The target was a bacterial HIRAN domain-containing protein, with this sequence: MDSRRLRRVLSAVALVGCIAAADAAPRLRVMVQRAPLAGFTHHDAPELWPQLRTGDRLALQREPENPHDARAIAVIWQGRKLGYLPRAENDAVSVAMDAGTTVEARIAERIEHADPRRRIVVEVFVVP

The starting design was a 72-residue minibinder: MEEFLRRVVRRPDVRERPDGILVLRSDEHGIIMTINERTMEVILWVLRPISIEEKGEIGQILFKLYLEEKAA

Backbone model:
């Protein structure tokens, strides 16, 4: 599909969408972190393991009152805590979240691996 | 950077995966961009060691250029 054919299709959708207001306009996501899940064995990920899939949406939850890390960001799958973003890599994301930046996350990789630190890779996006 | 990005969104500079996702990769600029034209999702990776704010600004520029090219 070339870009000119896409323009025609997008233009037609935009005209219809003007009436509906919430058309399927392109959405930008900027990946700002790709990191292994921390704490796999200490939370719900082992129990949930058979249900987890690459591409699954994850919620990120700030824990500013965490006594071990004021920058803590919990990784949530369908209301269940899987673990945390790695402490060494969460400073910028925590600041952005505290400033009100919209963040999204998903499971990038789900790997059958003996080392629990290598089982799940999380992608973190900001929506500018 | 802007002129490079304009070339990329014109498709001859973009690889297409078997699943129809368009992939642009520039090792020189530290950029990977994927465009899913079916879902209209555009994902940008900025691999350079810059702030989240700067990555977002680059993303908005690339997205604006992509939208302009599609509208033309």
């Amino acid at each position: 599909m070339d870009s000119r054919r896409l323009r025609r299709v997008l233009s037609a959708v935009a005209l219809v969408g003007c009436i509906a207001a919430a058309d399927a306009a392109p959405r930008l996501r900027v990946m700002v972190q790709r990191a292994p899940l921390a704490g796999f064995t200490h939370h719900d990920a082992p129990e949930l393991w058979p249900q987890l899939r690459t591409g699954d949406r994850l919620a990120l939850q700030r824990e500013p009152e965490n006594p071990h890390d004021a920058r803590a960001i919990a990784v949530i799958w369908q209301g269940r805590k899987l673990g945390y973003l790695p402490r060494a890599e969460n400073d910028a994301v925590s600041v952005a979240m505290d400033a009100g930046t919209t963040v999204e996350a998903r499971i990038a990789e789900r790997i059958e691996h003996a080392d629990p630190r290598r089982r799940i890779v999380v992608e973190v996006f900001v929506v500018p | 950077m802007e002129e490079f990005l304009r070339r990329v969104v014109r498709r001859p500079d973009v690889r297409e995966r078997p699943d129809g996702i368009l992939v642009l990769r520039s090792d020189e600029h530290g950029i990977i961009m994927t465009i899913n034209e079916r879902t209209m999702e555009v994902i940008l990776w900025v691999l350079r060691p810059i702030s989240i704010e700067e990555k977002g600004e680059i993303g908005q520029i690339l997205f604006k250029l992509y939208l302009e090219e599609k509208a033309a």

The site centered on a target strand running from R27 to V32, with the loop residue P26 just before it. The binder laid its fourth strand alongside, where its E41 formed salt bridges with target R29 and R106. Its second helix covered a nonpolar surface that included target L28, V32, A92, V93 and P128. All the structures and binding effects described here came from computation, not measurement.

Each variant was made from the best design so far, called the working design, and compared with it.

## Variant 1: M40->G

The M40->G variant was predicted to leave the binder far better able to bind the target. In the binder's fourth strand, M40 had rested against target P26. Glycine gave up that contact, the binder shifted, and the backbone at position 40 formed a hydrogen bond with the backbone of target R27. Removing the side chain probably let the two strands pair more closely at this end. This became the working design.

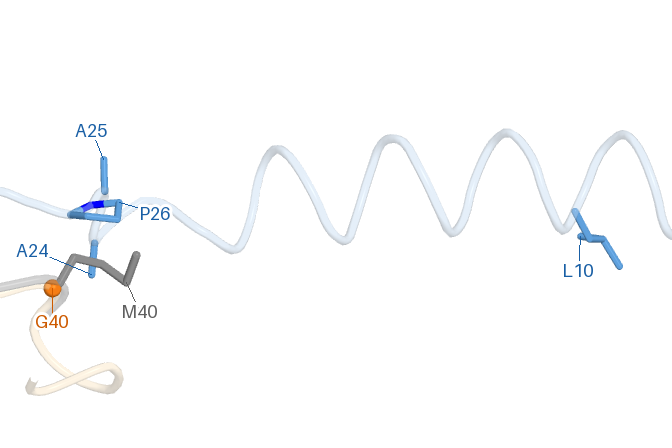
M40->G near target L10, A24, A25 and P26, with the old side chain in gray, the new residue in orange and target residues in blue. The close-ups each come from a single predicted structure, whose polar contacts are dashed; only those that persist from model to model count as bonds in the text.

## Variant 2: W45->E + G56->V

Per the model, W45->E + G56->V probably enhanced recognition of the target. Strand position 45 touched target M31 with either side chain. In the second helix, G56 had only grazed target V30 and P128, whereas valine settled against target V126 and P128, although binder I52 lost its contact with V126. Filling a nonpolar gap is a plausible source of the gain, but neither swap was tried alone. Both were carried forward.

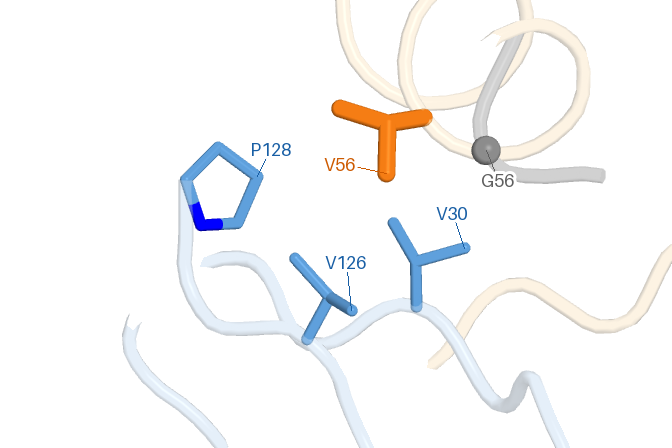
G56->V beside target V30, V126 and P128.

## Variant 3: R15->H + V56->P

With R15->H + V56->P, predicted binding went down sharply. Position 15, in the binder's first strand, had no lasting target contact before or after. Proline still touched target V126 and P128, but the binder moved. Its I52 gained target A96, while its F63 lost target R27 and its Y66 and L67 lost target P26. Proline lacks the backbone NH that a helix uses for hydrogen bonding, so it may have distorted the second helix. Neither swap was kept.

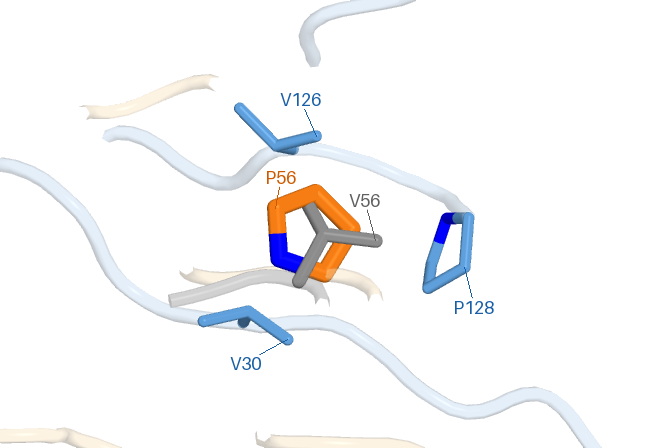
V56->P near target V30, V126 and P128, with the old binder overlaid on the new pose.

## Variant 4: E41->K + V56->I

For E41->K + V56->I, the computed verdict on binding was strongly unfavorable. Lysine lost the salt bridges to target R29 and R106 and only brushed target R27 and R29. Isoleucine kept valine's contacts, but the binder shifted and its Y66 and K70 left target P26. A positive charge among arginines is the likelier culprit, though the pairing leaves that unproven. The working design stayed as it was.

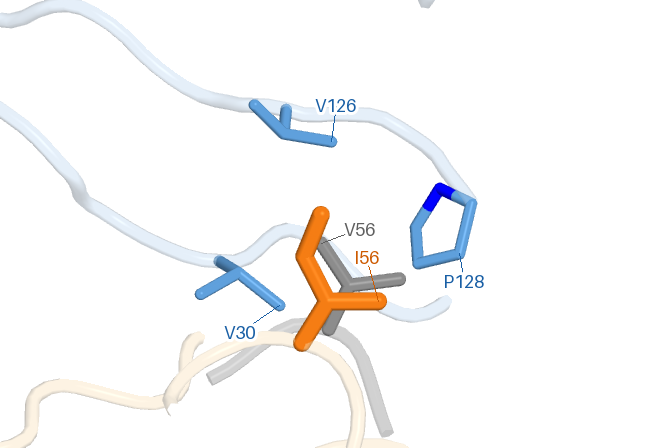
V56->I beside target V30, V126 and P128.

## Variant 5: Y66->V

Y66->V weakened predicted affinity for the target. From the second helix, tyrosine had reached both target V13 and P26. Valine touched target L15 instead, and as the binder moved, its L67 and K70 also came off P26. A small branched side chain probably could not span the target's helix and loop as the ring had. Y66 was retained.

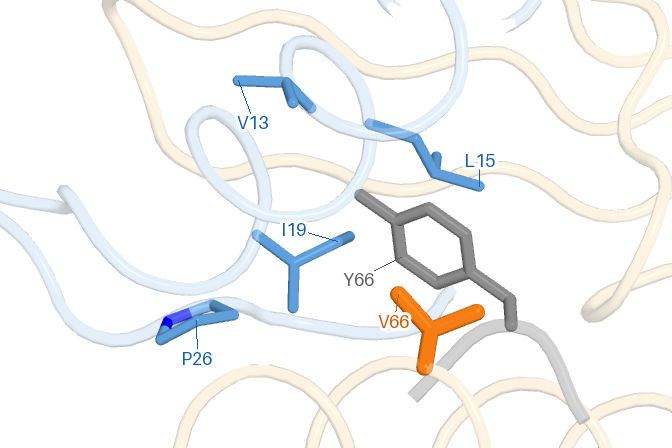
Y66->V with target V13, L15, I19 and P26.

## Variant 6: G40->V + L44->M

In silico, G40->V + L44->M lowered affinity for the target. Both strand positions kept their backbone hydrogen bonds, 40 with target R27 and 44 with target R29 and M31. Valine even added contacts with target A25 and P26, but binder E41 lost its salt bridge to target R106, and binder K70 left P26. Bulk at position 40 may have strained the fit, as methionine seemed to, though L44->M could share the blame. The pair was dropped.

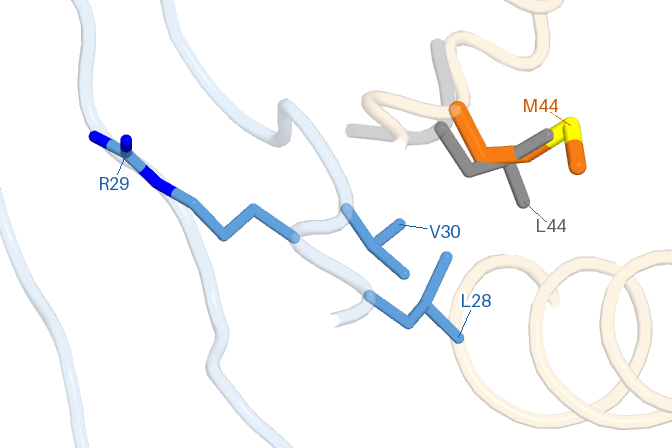
L44->M alongside target L28, R29 and V30.

## Variant 7: D13->M + F63->Y

The D13->M + F63->Y variant was expected to be less able to bind the target. Position 13, in the first strand, made no stable contact either way. In the second helix, F63 had lain across target P26, R27 and L28. Tyrosine added a hydrogen bond to the P26 backbone but lost R27. The binder shifted, bringing its L44 onto target V30 and its Y66 and K70 off P26. Accommodating the hydroxyl may have cost more than the new bond returned. Neither swap was adopted.

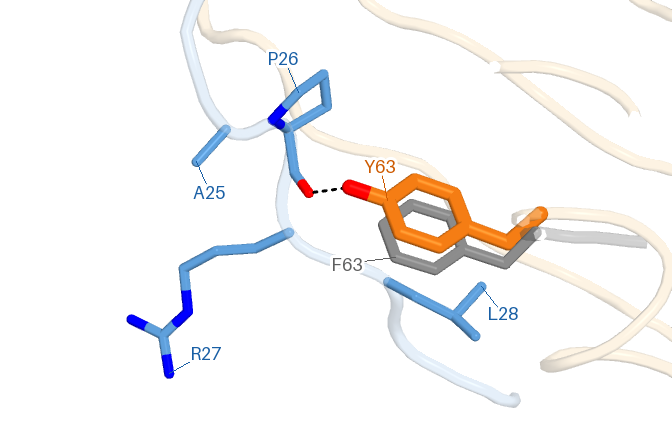
F63->Y with target A25, P26, R27 and L28.

## Variant 8: V9->F

According to the model, V9->F probably left recognition of the target intact. V9, in the binder's first helix, had no consistent partner, while phenylalanine reached target L6. That extra nonpolar contact, away from the paired strands, apparently added little. The working design kept its valine.

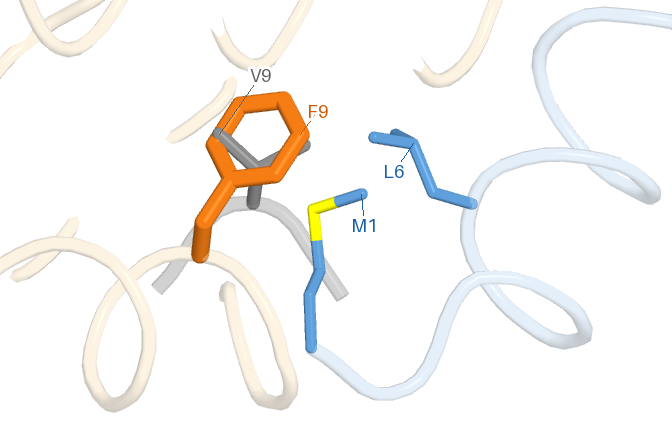
Binder V9->F near target M1 and L6.

## Variant 9: E41->W + K70->W

With E41->W + K70->W, modelled binding stayed about level. W41 traded the salt bridges for packing against target R29, R57, R106 and F125. Near the end of the second helix, position 70 moved from target P26 to target D2, S3 and L6, and binder L67 also left P26 as the pose changed. Aromatic rings can lie favorably against arginines, so the new packing may have offset the lost charge pairing. The swaps were not carried forward.

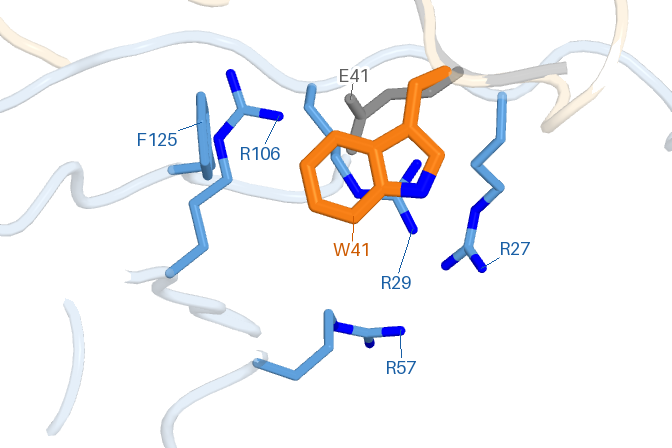
E41->W among target R27, R29, R57, R106 and F125, with the old binder overlaid on the new pose.

## Variant 10: R15->V

For R15->V, the predicted effect on binding was neutral, and the working design was unchanged. Neither residue held a target contact from this spot in the first strand. That tolerance suggests proline was the more damaging swap in variant 3, although histidine itself was never tried alone.

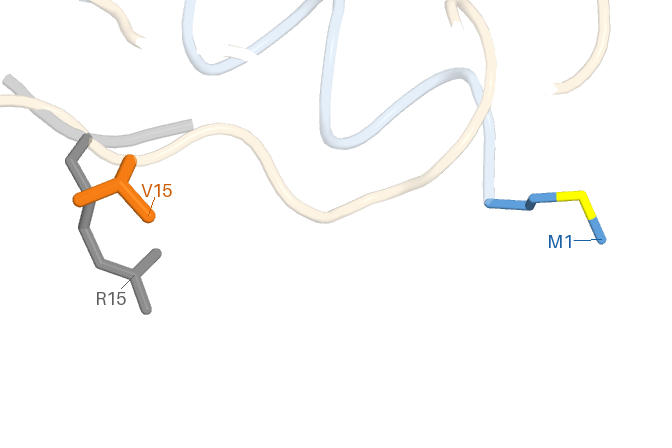
R15->V with target M1.

## Variant 11: E37->Q + L44->V

E37->Q + L44->V left computed affinity about as it was. In a binder loop, E37 had skimmed target V13, V16 and D23, and glutamine made firmer contact with V13. Valine at 44 touched target L28 and preserved the backbone hydrogen bonds to target R29 and M31. Valine suits strands well, which may explain the tolerance. Neither swap was kept.

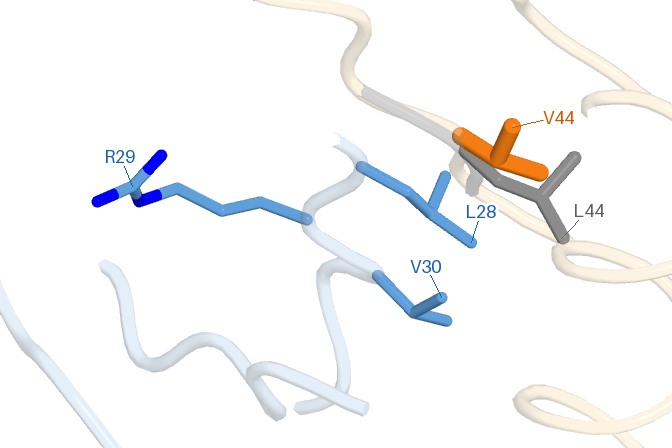
L44->V alongside target L28, R29 and V30.

## Variant 12: P12->E

In silico, P12->E made no clear difference to affinity. The proline, in a binder loop, had leaned on target L6, and glutamate found no regular partner. Together with variant 8, this suggests that contact with L6 mattered little. P12 stayed.

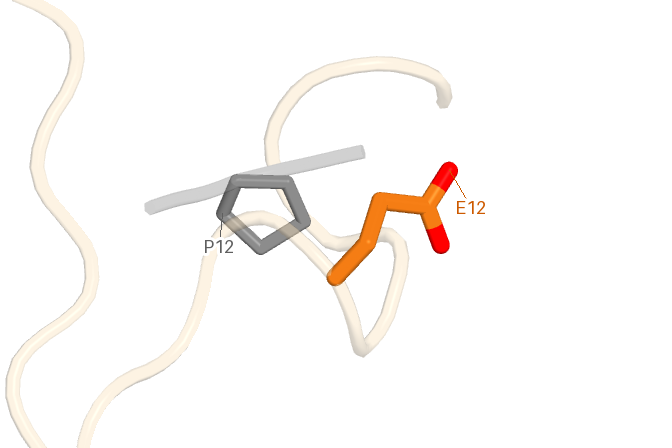
P12->E with the old binder overlaid on the new pose and no target residue close enough to show.

## Variant 13: V56->L + L67->Y

The V56->L + L67->Y variant was predicted to bind about as well as the working design. In the second helix, leucine kept target V126 and P128 and added target V30, while position 67 stayed on target P26. The binder shifted, so its L44 gained V30 and its I52 gained V126, but its Y66 and K70 lost P26. These gains and losses may have cancelled out, and the pair was set aside.

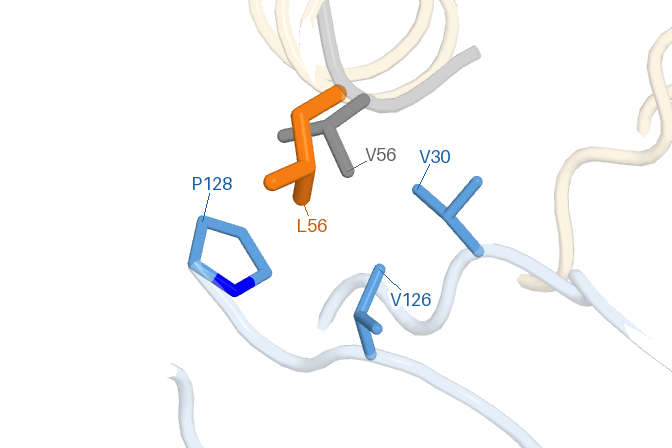
V56->L beside target V30, V126 and P128.

## Variant 14: E41->R + F63->R

Per the model, E41->R + F63->R probably impaired recognition severely. R41 replaced the salt bridges with a like charge close to target R106. R63 gave up the ring's packing on target P26, R27 and L28, making only glancing contact with L28 and target P128. The displaced binder gained target V30 through L44, but its V56 lost P128 and its L67 and K70 lost P26. Charge repulsion and lost nonpolar packing could both have contributed. Both swaps were discarded.

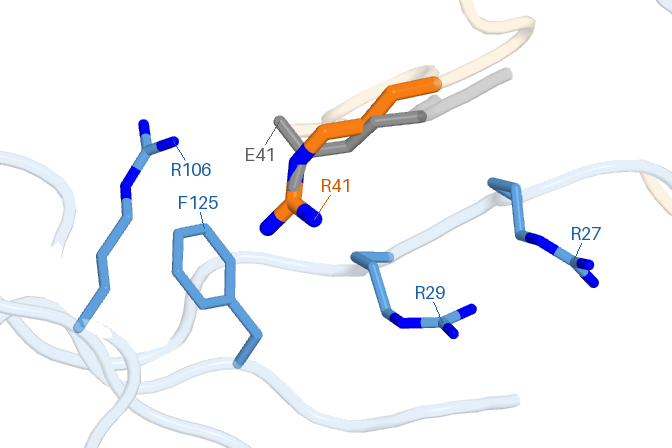
E41->R among target R27, R29, R106 and F125, with the old binder overlaid on the new pose.

## Variant 15: V42->E + F63->L

With V42->E + F63->L, predicted binding fell steeply. Glutamate kept valine's backbone hydrogen bonds to target R27 and R29 and its contact with target L28. It also touched target P26 and added a bond to the R27 backbone. Leucine at 63, however, held only P26. As the binder moved, its L44 gained target V30, but its E41, I52 and Q60 lost target R106, V93 and P128, respectively. Placing a charge against nonpolar L28 while removing the ring that covered it was probably costly. The working design stood.

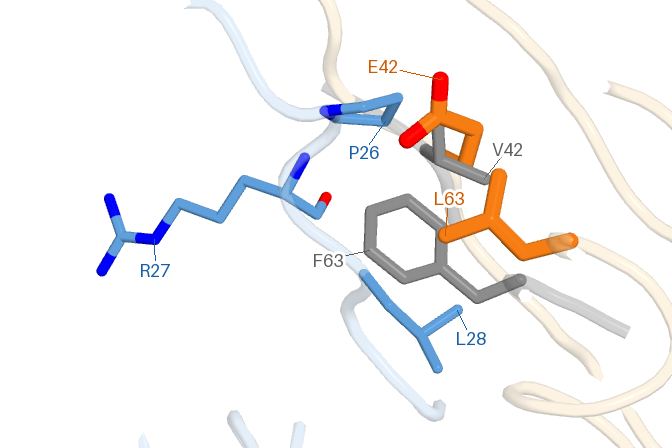
V42->E + F63->L with target P26, R27 and L28.

## Variant 16: V14->F + I52->S

For V14->F + I52->S, the modelled verdict on binding was unfavorable. In the first strand, phenylalanine lost the contact that V14 had made with target V9. In the second helix, I52 had covered target V32, A92 and V93, but serine reached only V32. The binder also shifted, and its K70 left target P26. Small, polar serine seems a poor match for that greasy patch, though either swap could have mattered. Neither was kept.

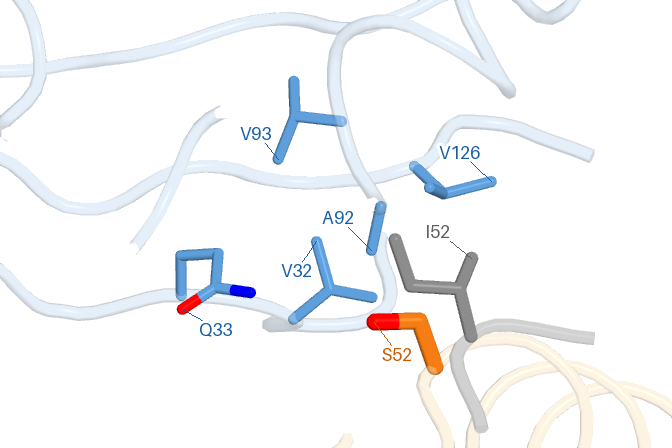
I52->S near target V32, Q33, A92, V93 and V126.

## Variant 17: E69->I

E69->I left predicted affinity essentially unchanged. E69, late in the second helix, had touched target L10, while isoleucine made no lasting contact despite being more hydrophobic. The contact appeared dispensable, and the swap was not adopted.

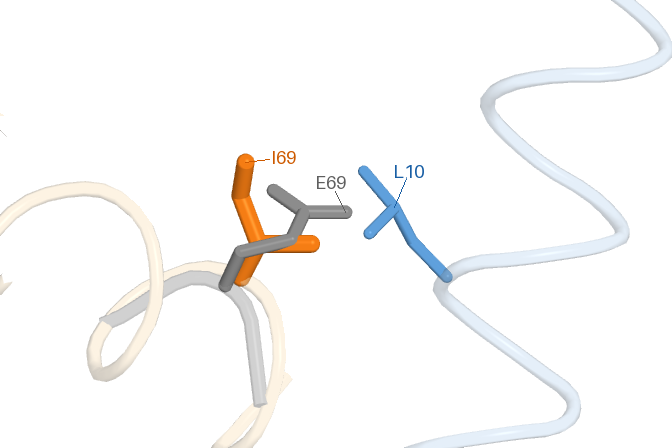
E69->I near target L10.

## The best design

The best design overall was variant 2, carrying M40->G + W45->E + G56->V. It was predicted to bind far better than the start, and its interface was modelled with confidence.

Its sequence was: MEEFLRRVVRRPDVRERPDGILVLRSDEHGIIMTINERTGEVILEVLRPISIEEKVEIGQILFKLYLEEKAA

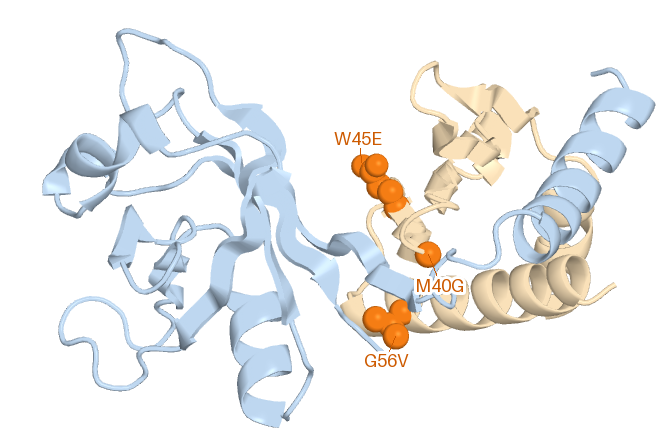
The whole final complex, with the target in pale blue, the binder in pale orange and the side chains that differ from the start as orange spheres.

## What this target wants

The predictions favor a binder strand that pairs with the backbone of target R27, R29 and M31 through positions 40, 42 and 44. Glycine fared best at 40, with nonpolar valine at 42 and leucine or valine at 44. At 41, glutamate suits target R29 and R106. Tryptophan was tolerated there in one paired swap, while both variants with a positive charge ranked far lower.

Along the binder's second helix, the predictions favor nonpolar cover: isoleucine at 52 for target V32, A92 and V93, valine or leucine at 56 for target V126 and P128, phenylalanine at 63 for target P26 through L28, and tyrosine at 66 for target V13 and P26. Single swaps at binder positions 9, 12, 15 and 69 made little difference.

The predictions argue most directly against methionine at 40 and valine at 66. Paired swaps also warn against a positive charge at 41, an acid at 42, a small polar residue at 52, proline at 56 and replacing F63.